The starting design is an antibody Fv, made of a heavy and a light variable domain, modelled against a helix-turn-helix (HTH) DNA-binding protein.

Target, possibly one domain of the protein: MAGVRLKSHARIVITAVMEQEGWSQARVAANARCSKAFVGHLISGRRDSCTPELAARIARSLGVSPRVLFAASVSSDR

Starting design: VH: QVQLQESGPGLVKPSETLSLTCTVSGFRKRLPFLHWVRQAPGKGLEWLGVILGKIMTFYNTPFTSRLTISVDTSKNQFSLKLSSVTAADTAVYYCAREELNVFGHWGQGTLVTVSS VL: EIVLTQSPDFQSVTPKEKVTITCRASQSVWDYLHWYQQKPDQSPKLLIKHASTLHSGIPSRFSGSGSGTDFTLTINSLEAEDAATYYCQQVFSDPDTFGQGTKLEIK

A model of the two together, with the target as the first chain:
């Protein structure tokens, strides 16, 4: 499966960026063209992976590059 | 505008620690990602690592045991320490600021020569 | 890690001609691919961001195209001041990587 997985510090970075910029989960989701629930699940830890395309859009929505938040996932990566 | 300037010794002896500081001046927006990149004479660009405030650092794999990047936000500075240097570490060292995922601001670079 | 392979490594070119430099990524980087110009004894200078967006202050004779794995930097009507080494960079996946560089010289 060709996907990407959140890095161990990614949720801290996401939260810090959103707090400093004053961005809501809804705004991040709208700009990334995904559901608000999906963004919430990434932040809460209920979801730790997505497609590379979605990762690229989420990172762009946060003003960072995907490598800040995601690592290439080749199965057993944790 | 944002400006970056590297400083530190230009000559370091083998086995010692290379230590550089990058001073960031001008308007500093929010959470800047700060990078070190080097270039051996006549060679291409090699990415070393990144720091984001006190939140994270990440080092390129060959350097994980020797490289430390740190930040002093009160002085608008961040630093590089590379231990146990050899002649292969001779390079021009650049600091760069990433904003909106691009390296739009680079320092002038400083040559560090590792020689006995 | 994602390898970026540039072509050509070196090209001697005539002023006012069109120059094309390619960058091929070993796997998709979407549009997280940037181009830099570096003149001797200078730091790299951002030219093109996100594959195709011209950075502020860069002459319109520079353009970029592509997405995914295949990218092109084009200089329409080369000028003498464009003699430099050009690098592509990907920031999609760790570690950040640069292409090996393309050196342009004026005939």
């Amino acid at each position: 499966m060709a996907g990407v997985r959140l890095k161990s510090h990614a949720r801290i970075v996401i939260t810090a960026v959103m707090e400093q910029e004053g961005w809501s989960q809804a705004r991040v989701a709208a700009n990334a063209r995904c559901s608000k629930a999906f963004v919430g699940h990434l932040i809460s830890g209920r979801r730790d992976s997505c497609t590379p395309e979605l990762a690229a859009r989420i990172a762009r929505s946060l003003g960072v590059s995907p490598r800040v938040l995601f690592a290439a996932s080749v199965s057993s990566d944790r | 505008q944002v400006q970056l300037q590297e400083s530190g010794p230009g000559l370091v002896k083998p086995s010692e620690t290379l230590s550089l500081t990058c001073t960031v001046s001008g308007f500093r927006k929010r959470l800047p990602f700060l990078h070190w990149v080097r270039q051996a004479p006549g060679k291409g660009l090699e990415w070393l690592g990144v720091i984001l405030g006190k939140i994270m650092t990440f080092y390129n794999t060959p350097f994980t045991s020797r490289l430390t990047i740190s930040v002093d936000t009160s002085k608008n500075q961040f630093s590089l320490k590379l231990s146990s240097v050899t002649a292969a570490d001779t390079a021009v060292y650049y600091c760069a600021r990433e904003e909106l995922n691009v390296f739009g601001h680079w320092g002038q670079g400083t040559l560090v020569t590792v020689s006995s | 890690e994602i390898v970026l392979t540039q072509s050509p490594d070196f090209q001697s070119v005539t002023p006012k001609e069109k120059v094309t430099i390619t960058c091929r990524a070993s796997q998709s980087v979407w549009d997280y691919l940037h181009w830099y110009q570096q003149k001797p004894d200078q730091s790299p200078k951002l030219l093109i961001k996100h594959a195709s967006t011209l950075h502020s202050g860069i002459p319109s004779r520079f353009s970029g195209s592509g997405s995914g794995t295949d990218f092109t930097l084009t200089i329409n009507s080369l000028e003498a001041e464009d003699a430099a080494t050009y690098y592509c960079q990907q920031v999609f996946s760790d570690p950040d990587t640069f292409g090996q560089g393309t050196k342009l010289e004026i005939k």

Every structure and binding effect described here is computed, not measured. Numbering runs sequentially along each chain and follows no antibody scheme. Binder residues are marked heavy or light, and all others belong to the target.

The heavy chain lies against the target helix running from I12 to E21 and also reaches V64 and V68. The light chain covers P52, A56, R60 and P66. Acidic side chains from both chains meet R67. Each round changes the parent, meaning the best design so far.

## Round 1

How does light Y32F affect recognition of the target?

Result: Predicted recognition looks essentially the same, and the parent stays. In CDR-L1, the tyrosine hydrogen-bonds to the backbone of A56 and R60. Phenylalanine gives up those bonds and a contact with S65 but still rests against A56, R60 and P66, suggesting that the ring matters more than its hydroxyl.

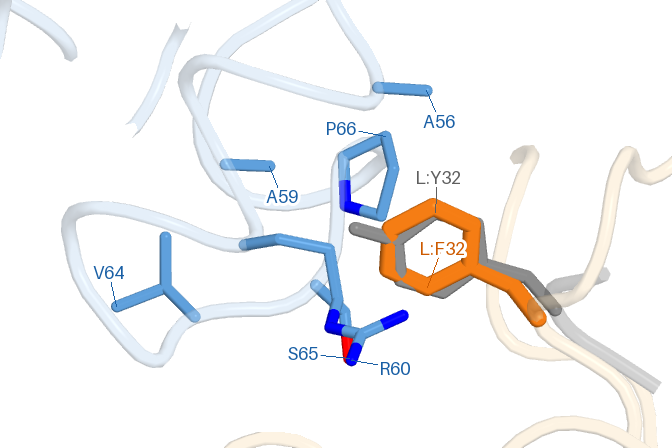
Light Y32F, with the old side chain gray, the new one orange, and target residues including A56, R60 and P66 blue. Dashes in these pictures mark polar contacts in a single prediction; the text follows the consensus of the predictions, so the two can differ.

## Round 2

With light Y32K/V91N, is binding tightened or loosened?

Result: Greatly loosened, by the look of the prediction, so the parent stays. The changes remove the light Y32 ring and put a polar group where light V91, in CDR-L3, touches S65 and R67. Lost packing is a plausible cause, but the variant cannot be placed reliably, so its contacts are unknown.

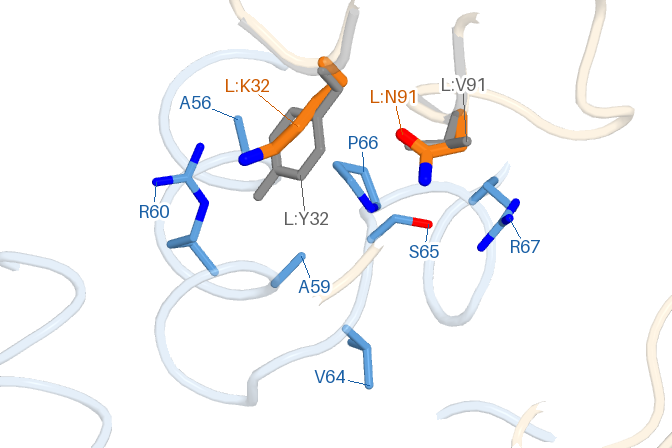
Light Y32K/V91N, laid onto the parent's pose, near A56, R60, S65 and R67.

## Round 3

In the computational model, does light Y32L/D94N tighten or loosen the complex?

Result: It loosens the modelled complex severely, and the parent stays. Leucine replaces the flat ring, while asparagine removes the charge that pairs light D94, in CDR-L3, with K7. No dependable binding arrangement emerges, and either change could be responsible.

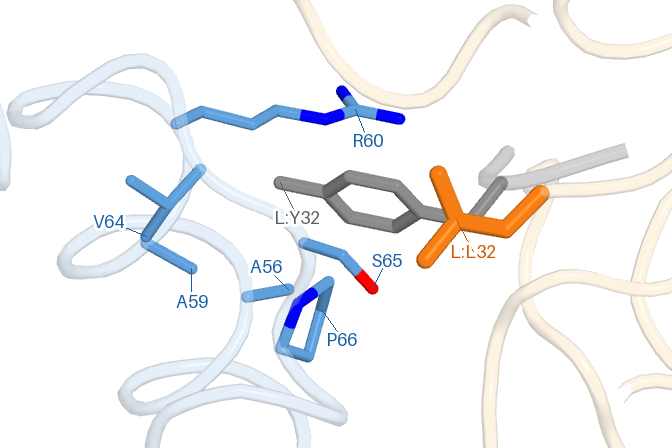
Light Y32L beside A56, R60, S65 and P66.

## Round 4

What does light D94E do to affinity for the target?

Result: Nothing meaningful; predicted affinity holds steady, and the parent stays. Glutamate is longer but equally charged, and it keeps both the salt bridge to K7 and the contact with R67. Elsewhere, heavy L100 settles against G63.

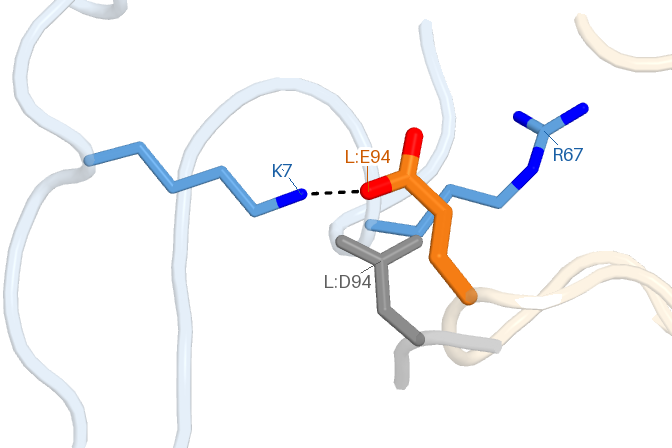
Light D94E with K7 and R67.

## Round 5

What effect does heavy R30G/L100Y have on recognition?

Result: Predicted recognition improves, and this variant becomes the parent. In CDR-H1, heavy R30 gives up its salt bridge to E21, and the glycine backbone hydrogen-bonds to Q20. In CDR-H3, heavy L100 only grazes G63, whereas tyrosine reaches E21 with a hydrogen bond. Heavy L52 loses contact with V13. Glycine's flexibility may let its loop adjust while tyrosine takes over E21, but their contributions cannot be separated.

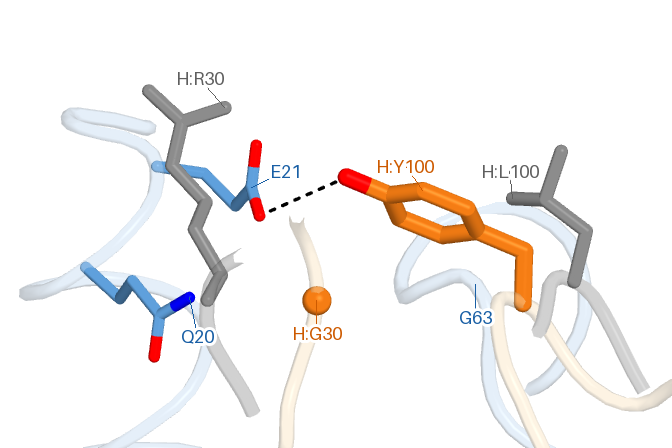
Heavy R30G/L100Y with Q20, E21 and G63.

## Round 6

Is binding tightened or loosened by light S93F?

Result: Tightened, according to the prediction, and the change is carried forward. The small CDR-L3 serine scarcely reaches R67, while phenylalanine lies against A72 on a target strand. The gain probably comes from covering more nonpolar surface.

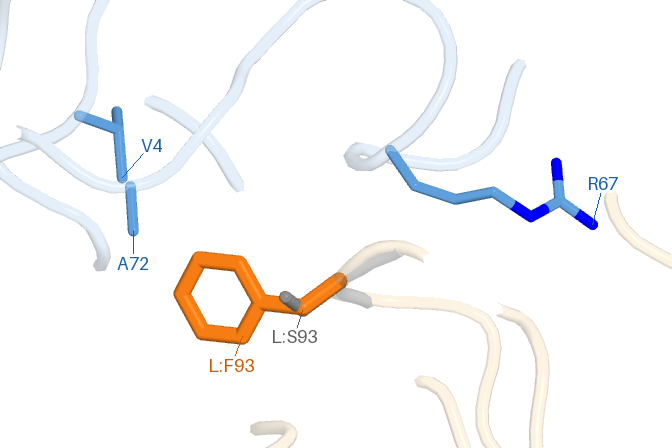
Light S93F with V4, R67 and A72.

## Round 7

Does heavy N101T/light Y32F tighten or loosen the modelled complex?

Result: Neither; computed binding is about unchanged, and the parent stays. Heavy N101, in CDR-H3, hydrogen-bonds to S65 and the V64 backbone, whereas threonine keeps only the packing against V64. Light F32 again preserves the ring contacts without the hydrogen bonds. These polar links seem dispensable while the packing remains.

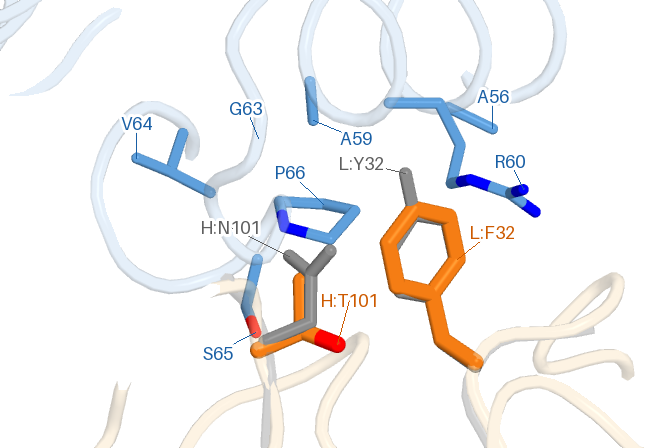
Heavy N101T/light Y32F near A56, R60, V64 and S65.

## Round 8

What does heavy L31Y/light D94E do to affinity?

Result: It lowers predicted affinity, so the parent stays. In CDR-H1, tyrosine keeps leucine's contacts with A16 and V17 and adds Q20. Light E94 holds K7 but leaves R67. Heavy L52 regains V13, and heavy Y100 forms a backbone hydrogen bond with G63. The contacts do not readily explain the decline. Since light D94E alone is neutral in round 4, the bulkier tyrosine may fit the helix less well.

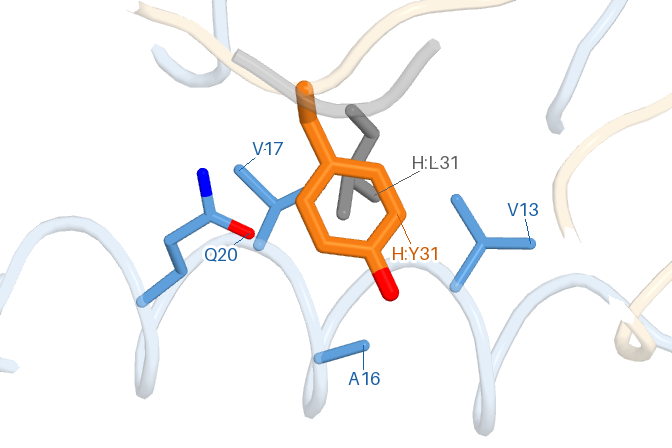
Heavy L31Y with V13, A16, V17 and Q20.

## Round 9

How well does the binder recognise the target with light F92V/D94E?

Result: Predicted recognition suffers badly, and the parent stays. In CDR-L3, light F92 spreads over P52, A56 and P66. Valine retains the backbone hydrogen bond to R67 but loses all that packing. Light E94 keeps the aspartate's contacts, as in round 4, so the missing ring is the likelier cause.

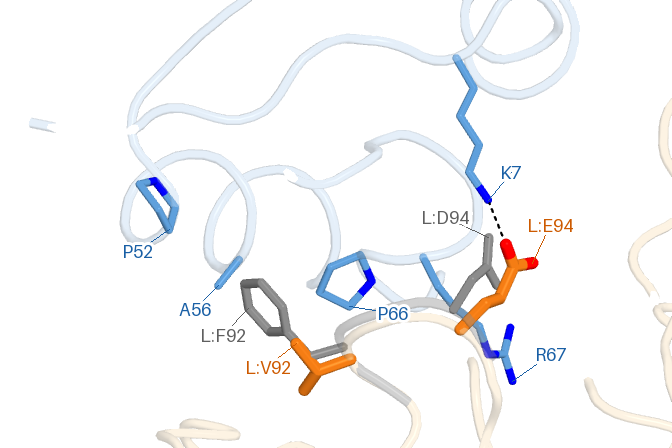
Light F92V/D94E with K7, P52, A56, P66 and R67.

## Round 10

With light F92L/D96Y, is binding tightened or loosened?

Result: Sharply loosened, the model suggests, and the parent stays. The light F92 ring goes again, together with the salt bridge from light D96 to R67. Both losses could matter, but the variant's placement is too uncertain to reveal its contacts.

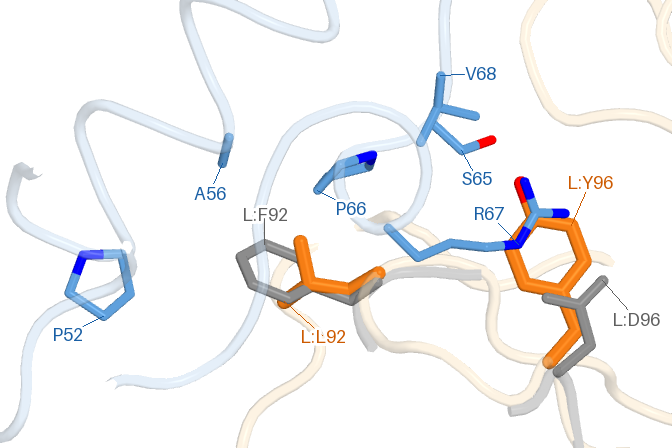
Light F92L/D96Y, laid onto the parent's pose, near P52, A56, P66 and R67.

## Round 11

In the model, does heavy F33H/light V91L tighten or loosen the complex?

Result: It loosens the modelled complex greatly, and the parent stays. Heavy F33, in CDR-H1, covers V64 and V68. The more polar histidine keeps V64 and hydrogen-bonds to the S65 backbone but loses V68. Light L91, though larger than valine, only brushes S65 and R67.

The whole binder shifts. Heavy L52 and heavy F58 meet V68, and heavy M56 meets V13, while heavy L31 loses V17, heavy I55 loses I12 and heavy Y100 loses its bond to E21. Either change may disturb the central fit.

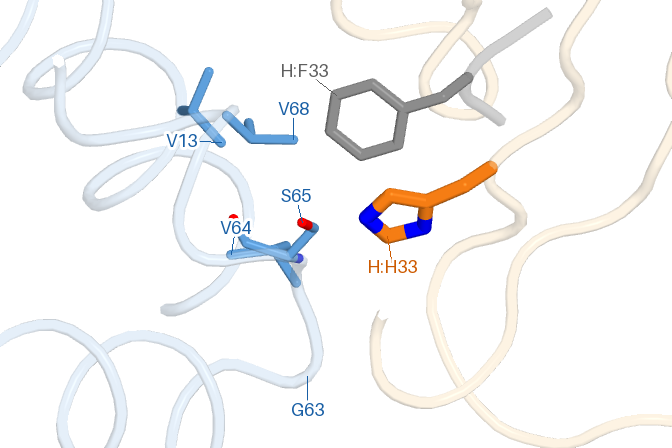
Heavy F33H near V13, V64, S65 and V68.

## Round 12

What happens to affinity with heavy K29Y/N101E?

Result: Predicted affinity falls, and the parent stays. Heavy K29, in CDR-H1, forms a salt bridge with E21, while tyrosine finds no lasting contact. Heavy E101 loses the hydrogen bond to V64 but pairs with R60, touches G63 and V64, and bonds to S65 through its backbone. Light Y32 also gains a hydrogen bond to R60. Losing the E21 pairing, or partly burying a new charge, may outweigh these gains.

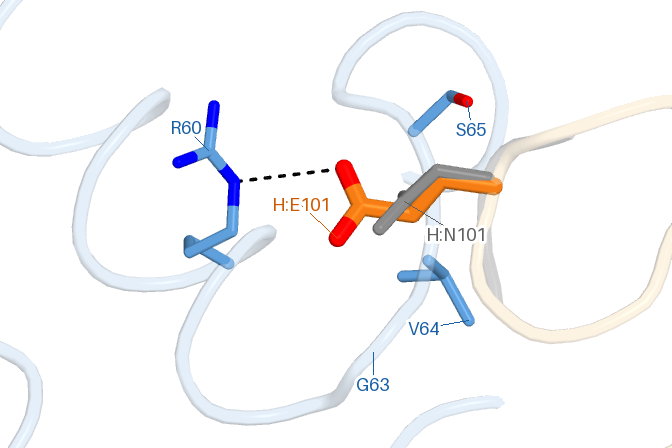
Heavy N101E with R60, G63, V64 and S65.

## Round 13

How does heavy M56I affect recognition?

Result: Predicted recognition suffers, so the parent stays. Both side chains touch H9 from CDR-H2, but with isoleucine, neighbouring heavy I55 loses I12 and light D94 slips off R67, although heavy F58 gains K7. A branched side chain may be harder to accommodate here than flexible methionine.

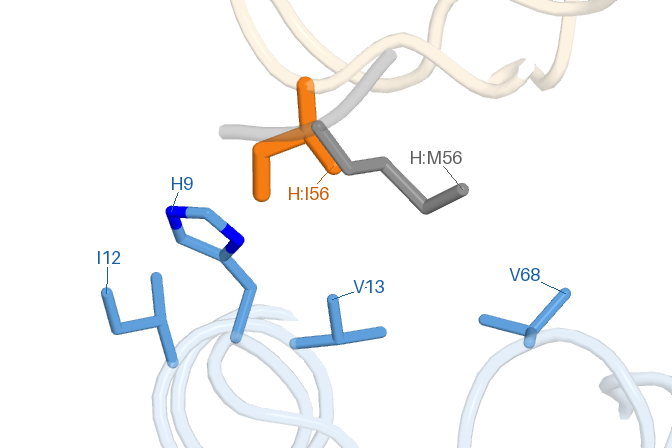
Heavy M56I with H9, I12, V13 and V68.

## Round 14

With light W30Y, is binding tightened or loosened?

Result: Seemingly neither, in the prediction, and the parent stays. Tyrosine covers P52, E53 and A56 from CDR-L1 just as tryptophan does, and adds a hydrogen bond to E53. Either aromatic side chain appears to serve.

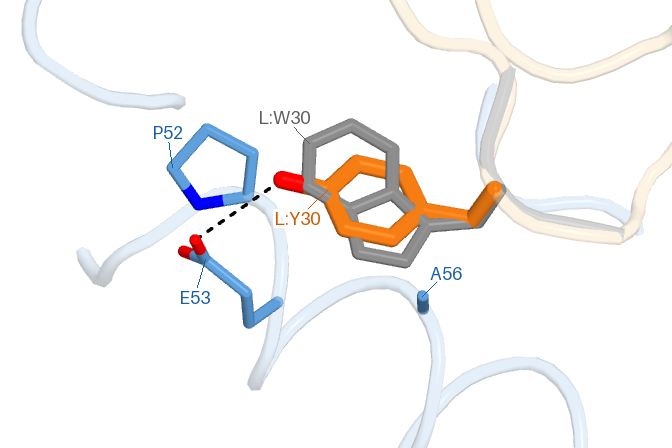
Light W30Y with P52, E53 and A56.

## Round 15

Does heavy Y100R tighten or loosen the computed complex?

Result: Neither; modelled binding is about the same, and the parent stays. A salt bridge to E21 replaces the hydrogen bond, suggesting that this glutamate accepts either a neutral or a positively charged partner.

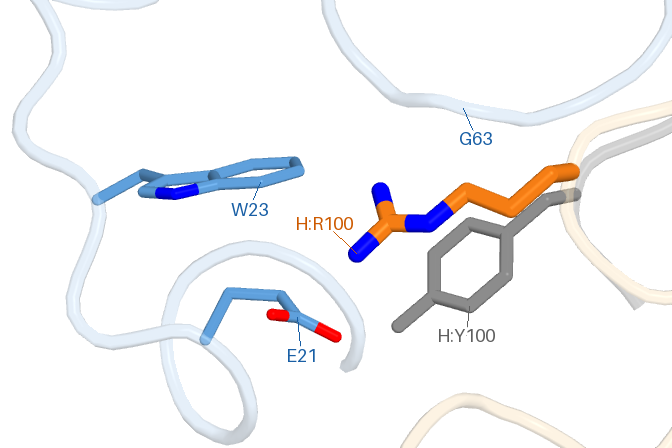
Heavy Y100R with E21, W23 and G63.

## The final design

The best design is the parent from round 6, carrying heavy R30G/L100Y and light S93F. It is predicted to bind far better than the start, and its interface is modelled with confidence.

Final design: VH: QVQLQESGPGLVKPSETLSLTCTVSGFRKGLPFLHWVRQAPGKGLEWLGVILGKIMTFYNTPFTSRLTISVDTSKNQFSLKLSSVTAADTAVYYCAREEYNVFGHWGQGTLVTVSS VL: EIVLTQSPDFQSVTPKEKVTITCRASQSVWDYLHWYQQKPDQSPKLLIKHASTLHSGIPSRFSGSGSGTDFTLTINSLEAEDAATYYCQQVFFDPDTFGQGTKLEIK

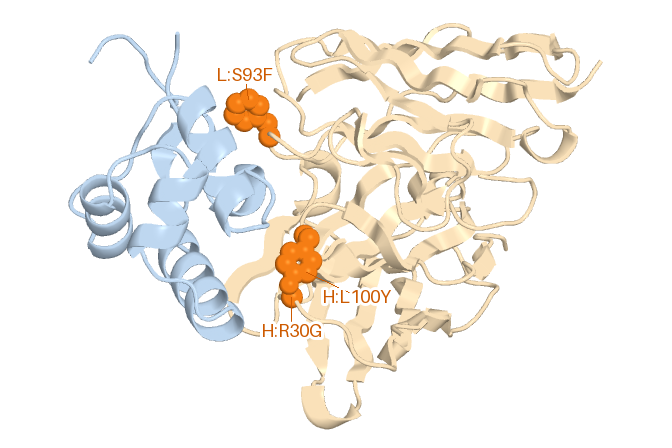
The whole final complex, with the target pale blue, the binder pale orange, and side chains that differ from the start as orange spheres.

## What this target wants

The predictions favour aromatic cover over P52, A56 and P66: phenylalanine at light 92, tyrosine or phenylalanine at light 32, and tryptophan or tyrosine at light 30. Phenylalanine at light 93 extends that cover to A72 and is the only gain traced to a single change. Nonpolar heavy L31, heavy F33, heavy I55, heavy M56 and light V91 complete the favoured packing.

The target's charges are best met by complementary partners in these models. Heavy E98 and light D96 pair with R67, light D31 with R60, and either acid at light 94 with K7. E21 takes heavy K29 plus tyrosine or arginine at heavy 100, in designs with glycine at heavy 30.

The predictions argue against isoleucine at heavy 56. With less certainty, because the changes come in pairs, they also disfavour losing the rings at light 32 or light 92, removing salt-bridging charges, enlarging heavy 31, or replacing heavy F33 and light V91. An added hydrogen bond or salt bridge does not by itself ensure better predicted binding, so preserve the packing first.